# Mutating a minibinder against LptC

The target was LptC, the periplasmic protein of the lipopolysaccharide export ABC transporter, from an unclassified Gemmatimonadota bacterium. The sequence may represent a single domain.

Target sequence: MQVFQQTCDSCDQLMIALKQNMTKEGVRQAYLEADSAFIYETRGHVDLTNIRVTFYSQTGAQTSVLTARGGSYNMRTNVMDARGNVVVVRSDGGRLTTSHLIYDQPRNEVKTDSAYTYVSAEREVQGSGFVSDPSFQNITSRNLRGRAGGFTLPNQ

Starting minibinder, 63 residues: MERVDIELPKDASDYADPNLVFSTLNEIMEEKGYKAVEFEAEVVKVGGKKYLVILFREIPLNQ

The two are predicted to dock like this:
């Protein structure tokens, strides 16, 4: 296992090019990548920069990918917080954007209390928060609004 | 704005389910001949019951 030298003023450890499987009961639920991780062992806290989280189905298929400018990870609860241009792209092409998203690994949930937009080939929605599984099969939304239809023009 | 209310089970989420909203709107759009609508949806509690309230209107297609 690689051991990094102390290279940060206020953290216990700095890791570059972090890669971490997130597994529950023997099944990988997600794969976390980050450009850097600032580890604070006393607090059980990790600050992350430029994150990418790949989510998986129970059969191991990739279901969605999250990217963000940064975030944090609570080592004691296994809850991840993503902030800054959060984008989630589903494997079917649906795209969600928000400023802040929480991935609660024990519950296998993604959620936000922030405004979000979701766009796919057939749907355009916005809301002020949601709770969902990482593949967005079981979503619930606060202040849901959007557009249905309108993608087939009469002269096409 | 047109409105439709859907009574929900007592244990349903206090947040709107987009799948229920879209399935409801698609059914209404087919019945009424609407090509596109814009909508707002919210779960409300009235008299101890939960309702999904959907407000919608036809969008003119003018591209």
């Amino acid at each position: 296992m690689q051991v990094f030298q102390q290279t940060c003023d206020s953290c216990d450890q700095l890791m570059i090019a972090l890669k971490q499987n997130m597994t529950k009961e023997g099944v990988r639920q997600a794969y976390l990548e980050a450009d850097s991780a600032f580890i604070y062992e006393t607090r059980g806290h990790v600050d992350l920069t430029n994150i990418r989280v790949t989510f998986y189905s129970q059969t191991g298929a990739q279901t969605s990918v999250l990217t963000a400018r940064g975030g944090s990870y609570n080592m004691r609860t296994n809850v991840m917080d993503a902030r800054g241009n959060v984008v989630v792209v589903r494997s079917d092409g649906g795209r969600l954007t928000t400023s802040h998203l929480i991935y609660d690994q024990p519950r296998n949930e993604v959620k936000t209390d922030s405004a979000y937009t979701y766009v796919s080939a057939e749907r355009e929605v916005q809301g002020s928060g949601f709770v969902s599984d990482p593949s967005f099969q079981n979503i619930t939304s606060r202040n849901l609004r959007g557009r249905a239809g309108g993608f087939t023009l009469p002269n096409q | 704005m047109e409105r439709v209310d859907i009574e929900l089970p007592k244990d349903a989420s206090d947040y709107a389910d987009p799948n229920l909203v879209f399935s409801t709107l698609n059914e209404i759009m087919e019945e009424k001949g609407y090509k596109a609508v814009e909508f707002e949806a919210e779960v409300v509690k009235v008299g101890g019951k939960k309702y999904l309230v959907i407000l919608f209107r036809e969008i003119p297609l003018n591209q």

All structures and binding effects described here were inferred by computation, and none was observed in an experiment.

The site centred on a target strand ending at Arg142 and the glycine-rich loop that follows it. In the starting model, the binder's second strand lay alongside this loop, with backbone hydrogen bonds from binder Val37, Phe39 and Ala41 to target Ala148, Gly146 and Leu144, respectively. The binder's first helix covered target Leu144 and Ala148, while the loop before that helix met target Thr140 to Arg142.

Each variant added one mutation to the best design so far, called the incumbent, and was compared with it.

## Alanine 16 to lysine

The alanine 16 to lysine substitution was predicted to reduce affinity for the target. Binder Ala16, in the loop before the first helix, made a backbone hydrogen bond with target Ser141 and rested against Leu144. Lysine preserved both interactions, but nearby binder Ser13 lost touch with target Thr140. The longer side chain may have disturbed the loop without adding anything in return. Alanine was retained.

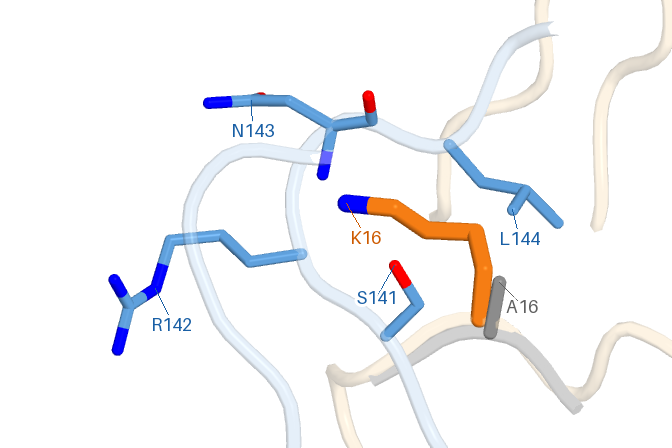
Alanine 16 to lysine beside target Ser141 and Leu144, with the old side chain gray, the new one orange and target residues blue. The close-ups each come from a single predicted structure, whose polar contacts are dashed; the text counts only contacts that most of the models share.

## Phenylalanine 22 to tryptophan

With tryptophan in place of phenylalanine 22, the binder's affinity was expected to fall. From the first helix, Phe22 packed against target Arg123, Val125, Arg147 and Ala148. Tryptophan no longer reached Arg147. Binder Asn19 also lost its hydrogen bond to target Arg123, and binder Ala41 its packing on target Leu144, suggesting that the larger ring shifted the fit. The mutation was dropped.

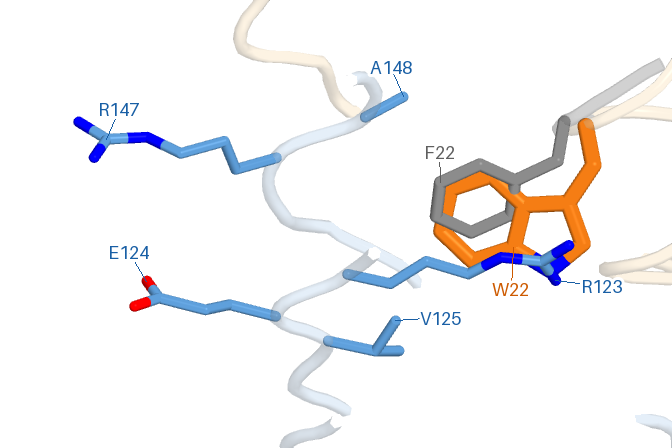
Phenylalanine 22 to tryptophan among target Arg123, Val125, Arg147 and Ala148.

## Isoleucine 59 to glutamate

For isoleucine 59 to glutamate, the computed binding was essentially unaltered. This binder loop residue exchanged packing against target Arg147 for a salt bridge with it, while binder Ala41 stopped packing on target Leu144. Charged groups give up favorable interactions with water when they pair, which may explain why the bridge brought no net gain. The incumbent stood.

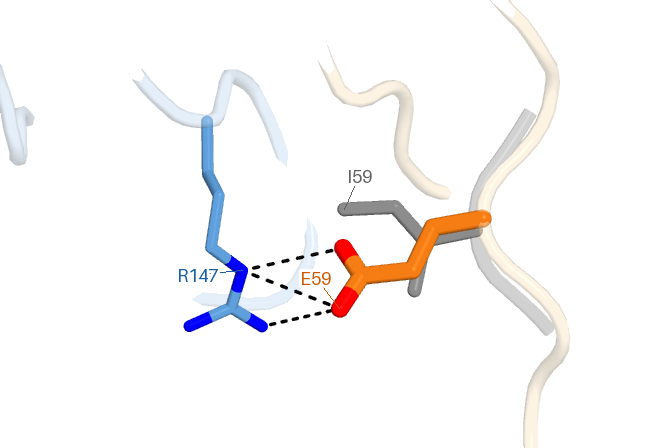
Isoleucine 59 to glutamate beside target Arg147.

## Valine 37 to glutamate

Relative to the incumbent, valine 37 to glutamate greatly weakened the predicted association. Val37, on the binder's second strand, held target Ala148 through a backbone hydrogen bond. With glutamate, the complex could not be modelled reliably, so there were no new contacts to interpret. One possibility is that a flexible, charged side chain supported the strand less well than valine. Valine stayed.

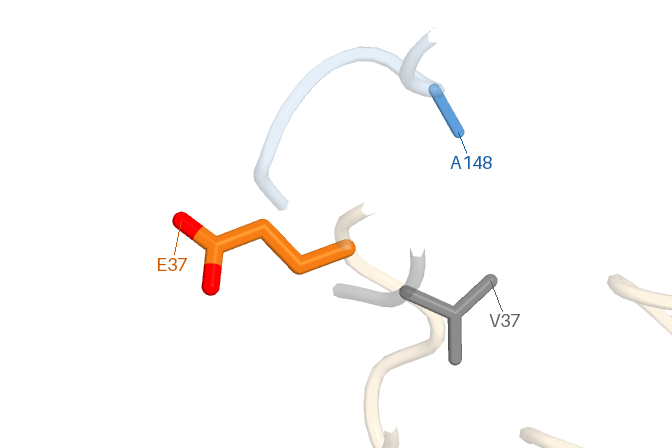
Valine 37 to glutamate near target Ala148.

## Valine 37 to methionine

The valine 37 to methionine substitution lowered the predicted affinity. The backbone bond to target Ala148 survived, and binder Met29 even gained contact with target Gly149, so the contacts did not explain the decline. Like glutamate, methionine lacks the branch at the beta carbon that makes valine well suited to a strand. It was not kept.

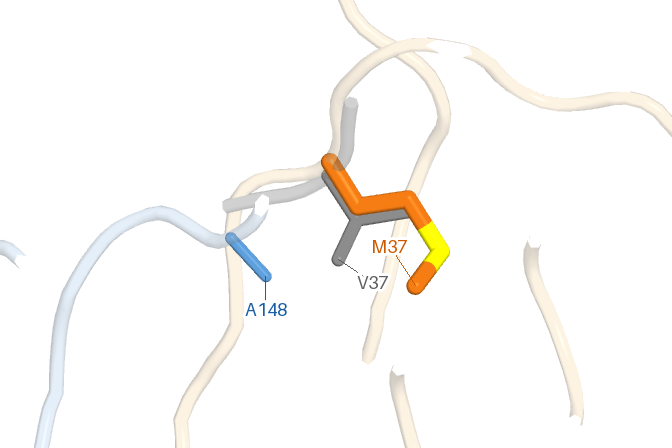
Valine 37 to methionine near target Ala148.

## Glutamine 63 to methionine

When methionine replaced glutamine 63, affinity was predicted to hold steady. Neither side chain made lasting contact with the target from this position at the binder's C terminus, so the added hydrophobicity apparently had nothing to act on. Glutamine remained.

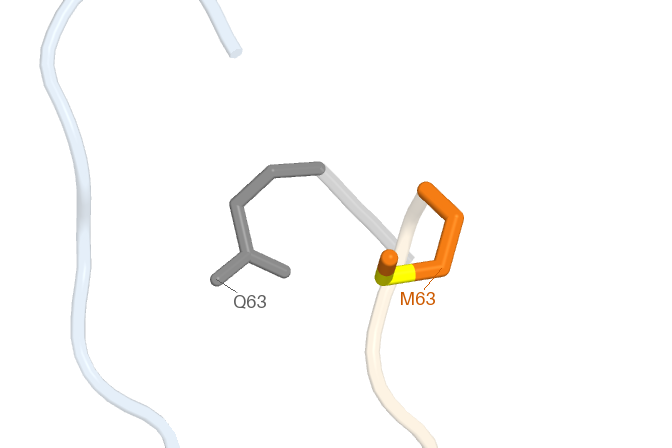
Glutamine 63 to methionine, with the old binder laid onto the new pose and no target residue close enough to be drawn.

## Valine 21 to leucine

Much weaker binding was computed for valine 21 to leucine. Val21 projected from the binder's first helix onto target Leu144, and the leucine variant yielded no trustworthy bound arrangement. Although the mutation added only one carbon, it also moved the branch point outward. Binder Ala16, Pro18, Phe39 and Ala41 already surrounded that target leucine, probably leaving little room for a different shape. The incumbent was unchanged.

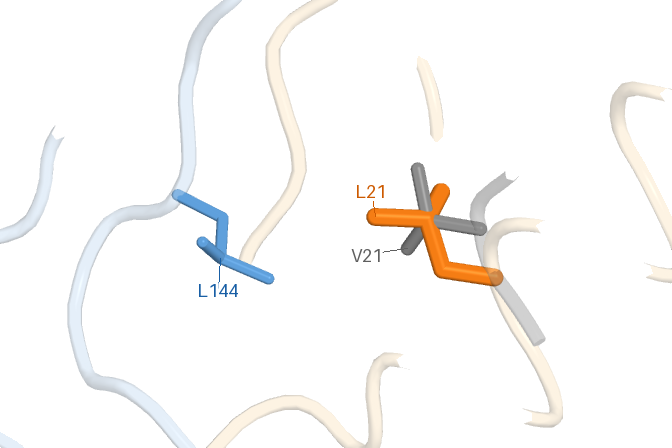
Valine 21 to leucine beside target Leu144.

## Phenylalanine 39 to asparagine

Compared with the incumbent, phenylalanine 39 to asparagine severely weakened the modelled association. Binder Phe39 lay across target Leu144 through Arg147 and made a backbone hydrogen bond with Gly146. The variant's position on the target could not be established with confidence. A small polar amide presumably could not replace the broad nonpolar surface of the ring, and phenylalanine was kept.

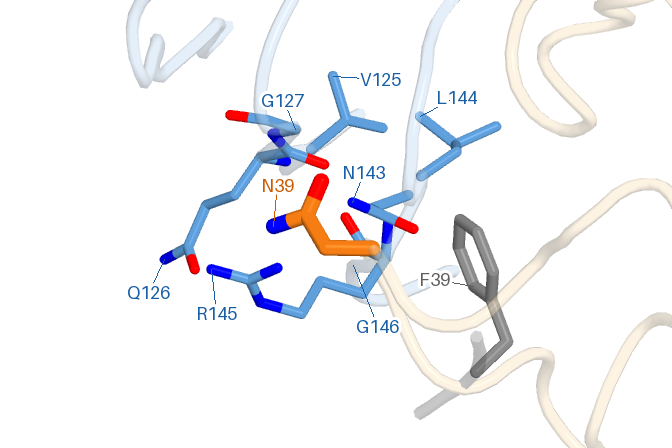
Phenylalanine 39 to asparagine near target Val125 and Leu144 to Gly146, with the variant laid onto the earlier design's pose.

## Tyrosine 15 to phenylalanine

The tyrosine 15 to phenylalanine substitution was about neutral for predicted affinity. In the binder's loop, Tyr15 packed along target Thr140, Ser141 and Arg142 and hydrogen-bonded to Arg142. Removing the hydroxyl abolished the bond but preserved the packing, implying that this bond contributed little. Tyrosine stayed in the incumbent.

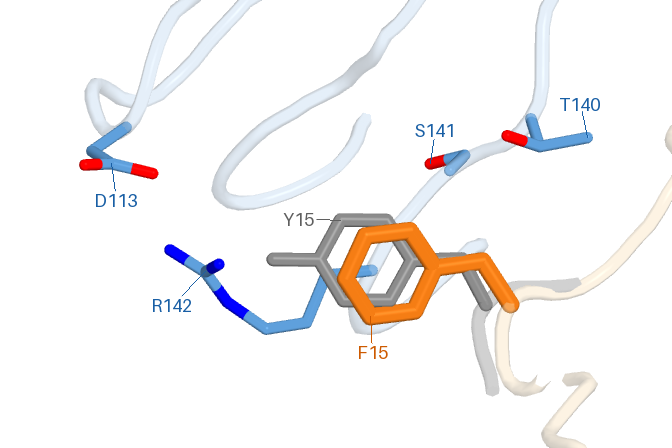
Tyrosine 15 to phenylalanine near target Asp113, Thr140, Ser141 and Arg142.

## Valine 37 to lysine

A binder carrying lysine in place of valine 37 was expected to lose affinity. Its backbone bond to target Ala148 persisted, leaving no change in contacts to account for the loss. Negative, uncharged and positive replacements had now all fared worse, which pointed toward their shared long, flexible shape as a cause. Lysine was discarded.

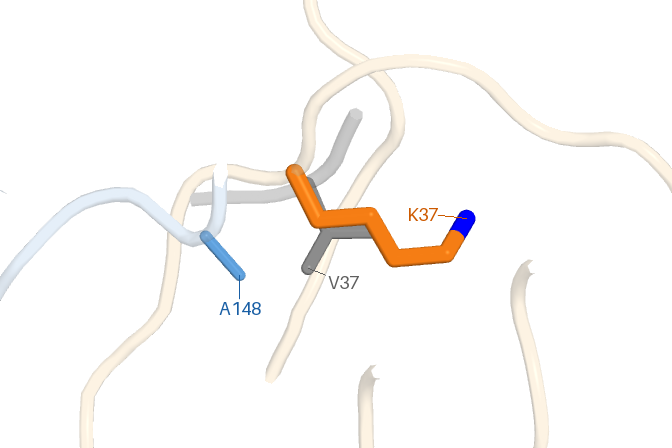
Valine 37 to lysine near target Ala148.

## Alanine 41 to histidine

Calculations for alanine 41 to histidine gave far weaker binding. On the binder's second strand, Ala41 both packed against target Leu144 and bonded to its backbone. Histidine left the bound geometry uncertain, plausibly because a ring could not fit where a methyl group had allowed the chains to approach closely. Alanine was retained.

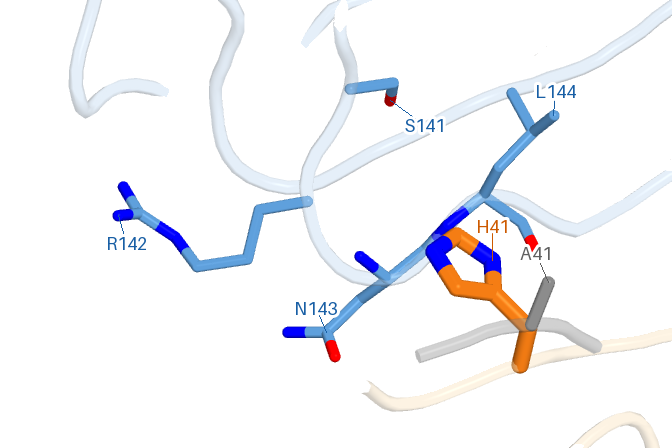
Alanine 41 to histidine beside target Ser141 to Leu144.

## Valine 37 to threonine

Relative to the incumbent, valine 37 to threonine left the predicted association about the same. The backbone bond to target Ala148 was maintained. Threonine is polar, but shares valine's size and beta branching. Its tolerance, set against glutamate, methionine and lysine, suggested that a compact, strand-favoring shape mattered more here than hydrophobicity. With no gain, valine remained.

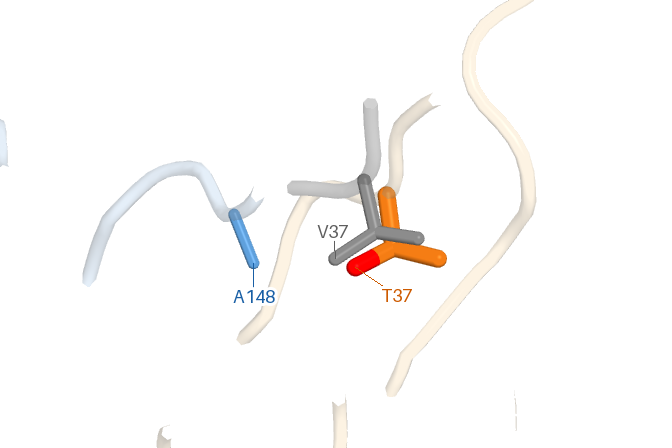
Valine 37 to threonine near target Ala148.

## Alanine 41 to tryptophan

The alanine 41 to tryptophan substitution sharply reduced the predicted affinity. As with histidine, no dependable model of the complex emerged. Both results were consistent with a tight space beside target Leu144, where bulk would obstruct the backbone pairing. The mutation was rejected.

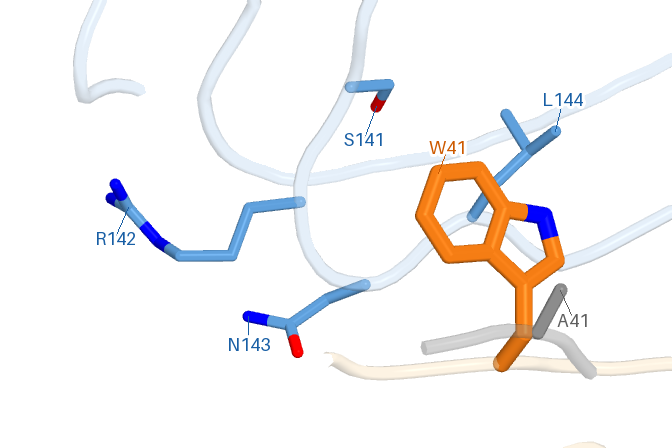
Alanine 41 to tryptophan beside target Ser141 to Leu144.

## Tyrosine 15 to arginine

With arginine in place of tyrosine 15, affinity was expected to rise. Binder Arg15 kept the packing on target Thr140 and Ser141 and extended to Val131. It gave up tyrosine's contacts with target Arg142 and placed a positive charge near that residue, which would ordinarily be unfavorable. Since phenylalanine had suggested that the hydrogen bond was dispensable, the longer reach may have outweighed these costs. This variant became the incumbent.

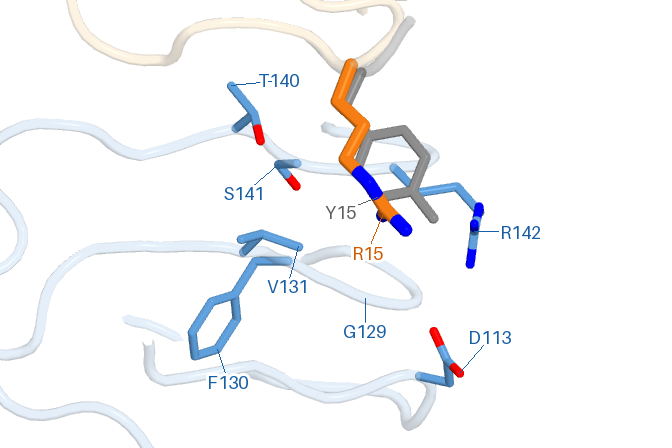
Tyrosine 15 to arginine near target Asp113, Val131, Thr140, Ser141 and Arg142.

## Glutamate 42 to asparagine

Tighter binding was computed for glutamate 42 to asparagine. Glu42, on the binder's second strand, had only grazed target Asn143, whereas asparagine formed a hydrogen bond to that residue's backbone. Its shorter amide side chain can donate hydrogen bonds as well as accept them, and probably helped secure this end of the pairing. Asn42 joined Arg15 in the new incumbent.

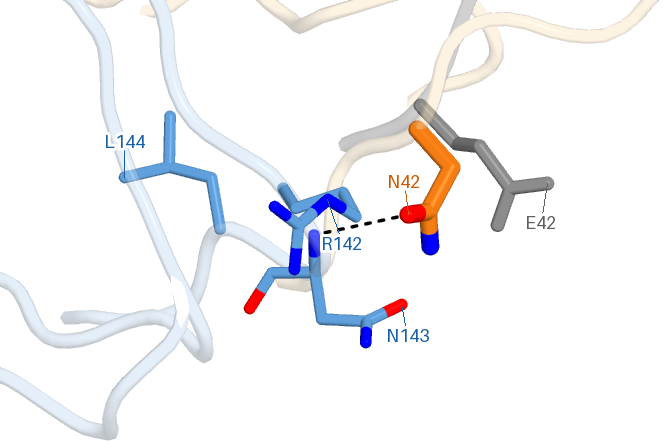
Glutamate 42 to asparagine beside target Arg142, Asn143 and Leu144.

## Proline 18 to phenylalanine

Against that incumbent, proline 18 to phenylalanine strengthened the predicted association. Pro18, in the binder's first helix, had touched target Ile139 and Leu144. Phenylalanine kept these contacts and reached Tyr116, Tyr118, Val125 and Ser141, occupying a largely hydrophobic patch. It also made a backbone hydrogen bond with target Ile139, plausibly using the amide hydrogen that proline lacks.

The surrounding interface adjusted. Binder Asn19 switched its hydrogen bond from target Arg123 to the backbone of Gln137, and binder Phe39 gained target Val125. Binder Ser13 and Leu25 lost their packing on target Thr140 and Ala148, respectively. The new packing and backbone bond apparently more than compensated, and Phe18 was carried forward.

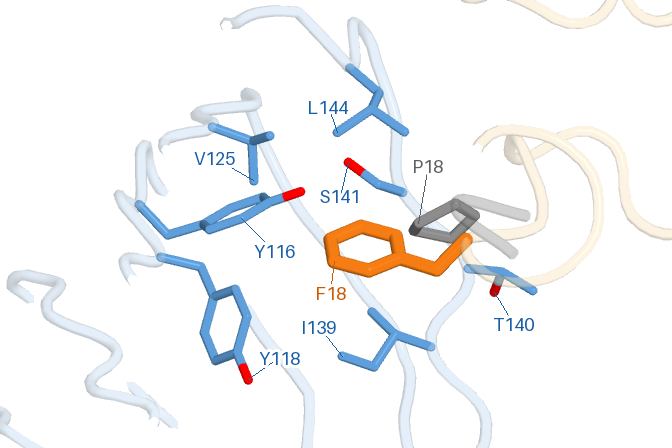
Proline 18 to phenylalanine among target Tyr116, Tyr118, Val125, Ile139, Ser141 and Leu144.

## Phenylalanine 39 to tryptophan

The phenylalanine 39 to tryptophan substitution was predicted to reduce affinity. Tryptophan kept the packing on target Val125 and Leu144 through Arg147, along with the backbone bond to Gly146. However, binder Val21 and Ala41 lost contact with target Leu144, and binder Phe22 with target Ala148. The larger ring seemed to displace its neighbors. Together with the asparagine result, this suggested a space suited to phenylalanine, which was retained.

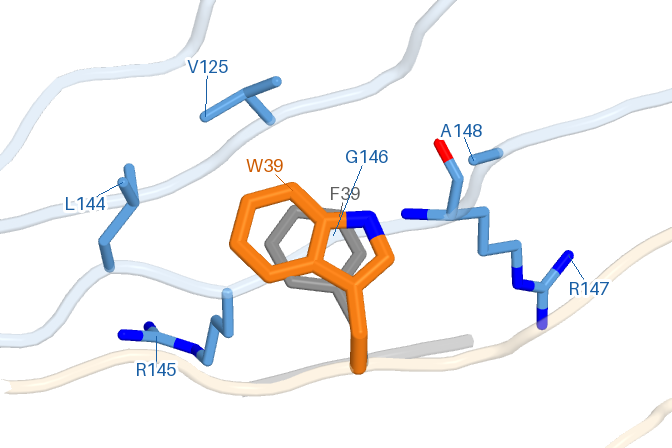
Phenylalanine 39 to tryptophan near target Val125 and Leu144 to Ala148.

## What the predictions favor against LptC

The best design combined tyrosine 15 to arginine, glutamate 42 to asparagine and proline 18 to phenylalanine. It was predicted to bind far better than the starting design, with a confidently modelled interface in which binder Arg15 also hydrogen-bonded to target Thr140 and packed against Arg142.

Final sequence: MERVDIELPKDASDRADFNLVFSTLNEIMEEKGYKAVEFEANVVKVGGKKYLVILFREIPLNQ

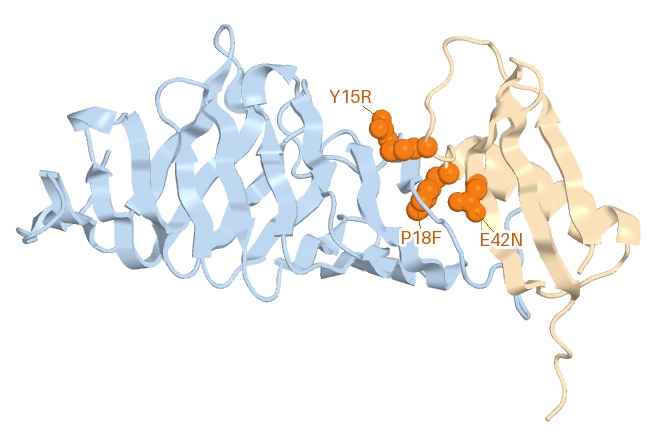
The final complex, with the target pale blue, the binder pale orange and side chains that differ from the start shown as orange spheres.

The predictions favored a binder that paired its backbone with the target loop from Leu144 to Gly150, through binder positions 35, 37, 39 and 41. Along this stretch they preferred a compact, beta-branched residue at 37, phenylalanine at 39 and alanine at 41, followed by asparagine at 42 to bond with the backbone of target Asn143.

On the binder's helix, they favored phenylalanine at 18 for the patch around target Tyr116, Tyr118 and Ile139, valine at 21 against Leu144, and phenylalanine at 22 against Arg123, Val125 and Ala148. In the preceding loop, arginine at 15 reached target Val131, while alanine was preferred to lysine at 16.

The changes to avoid, by these predictions, were extra bulk at binder positions 16, 21, 22, 39 and 41, a small polar residue at 39, and long, flexible side chains at 37. Neither a salt bridge from position 59 nor a hydrophobic residue at 63 offered a computed advantage.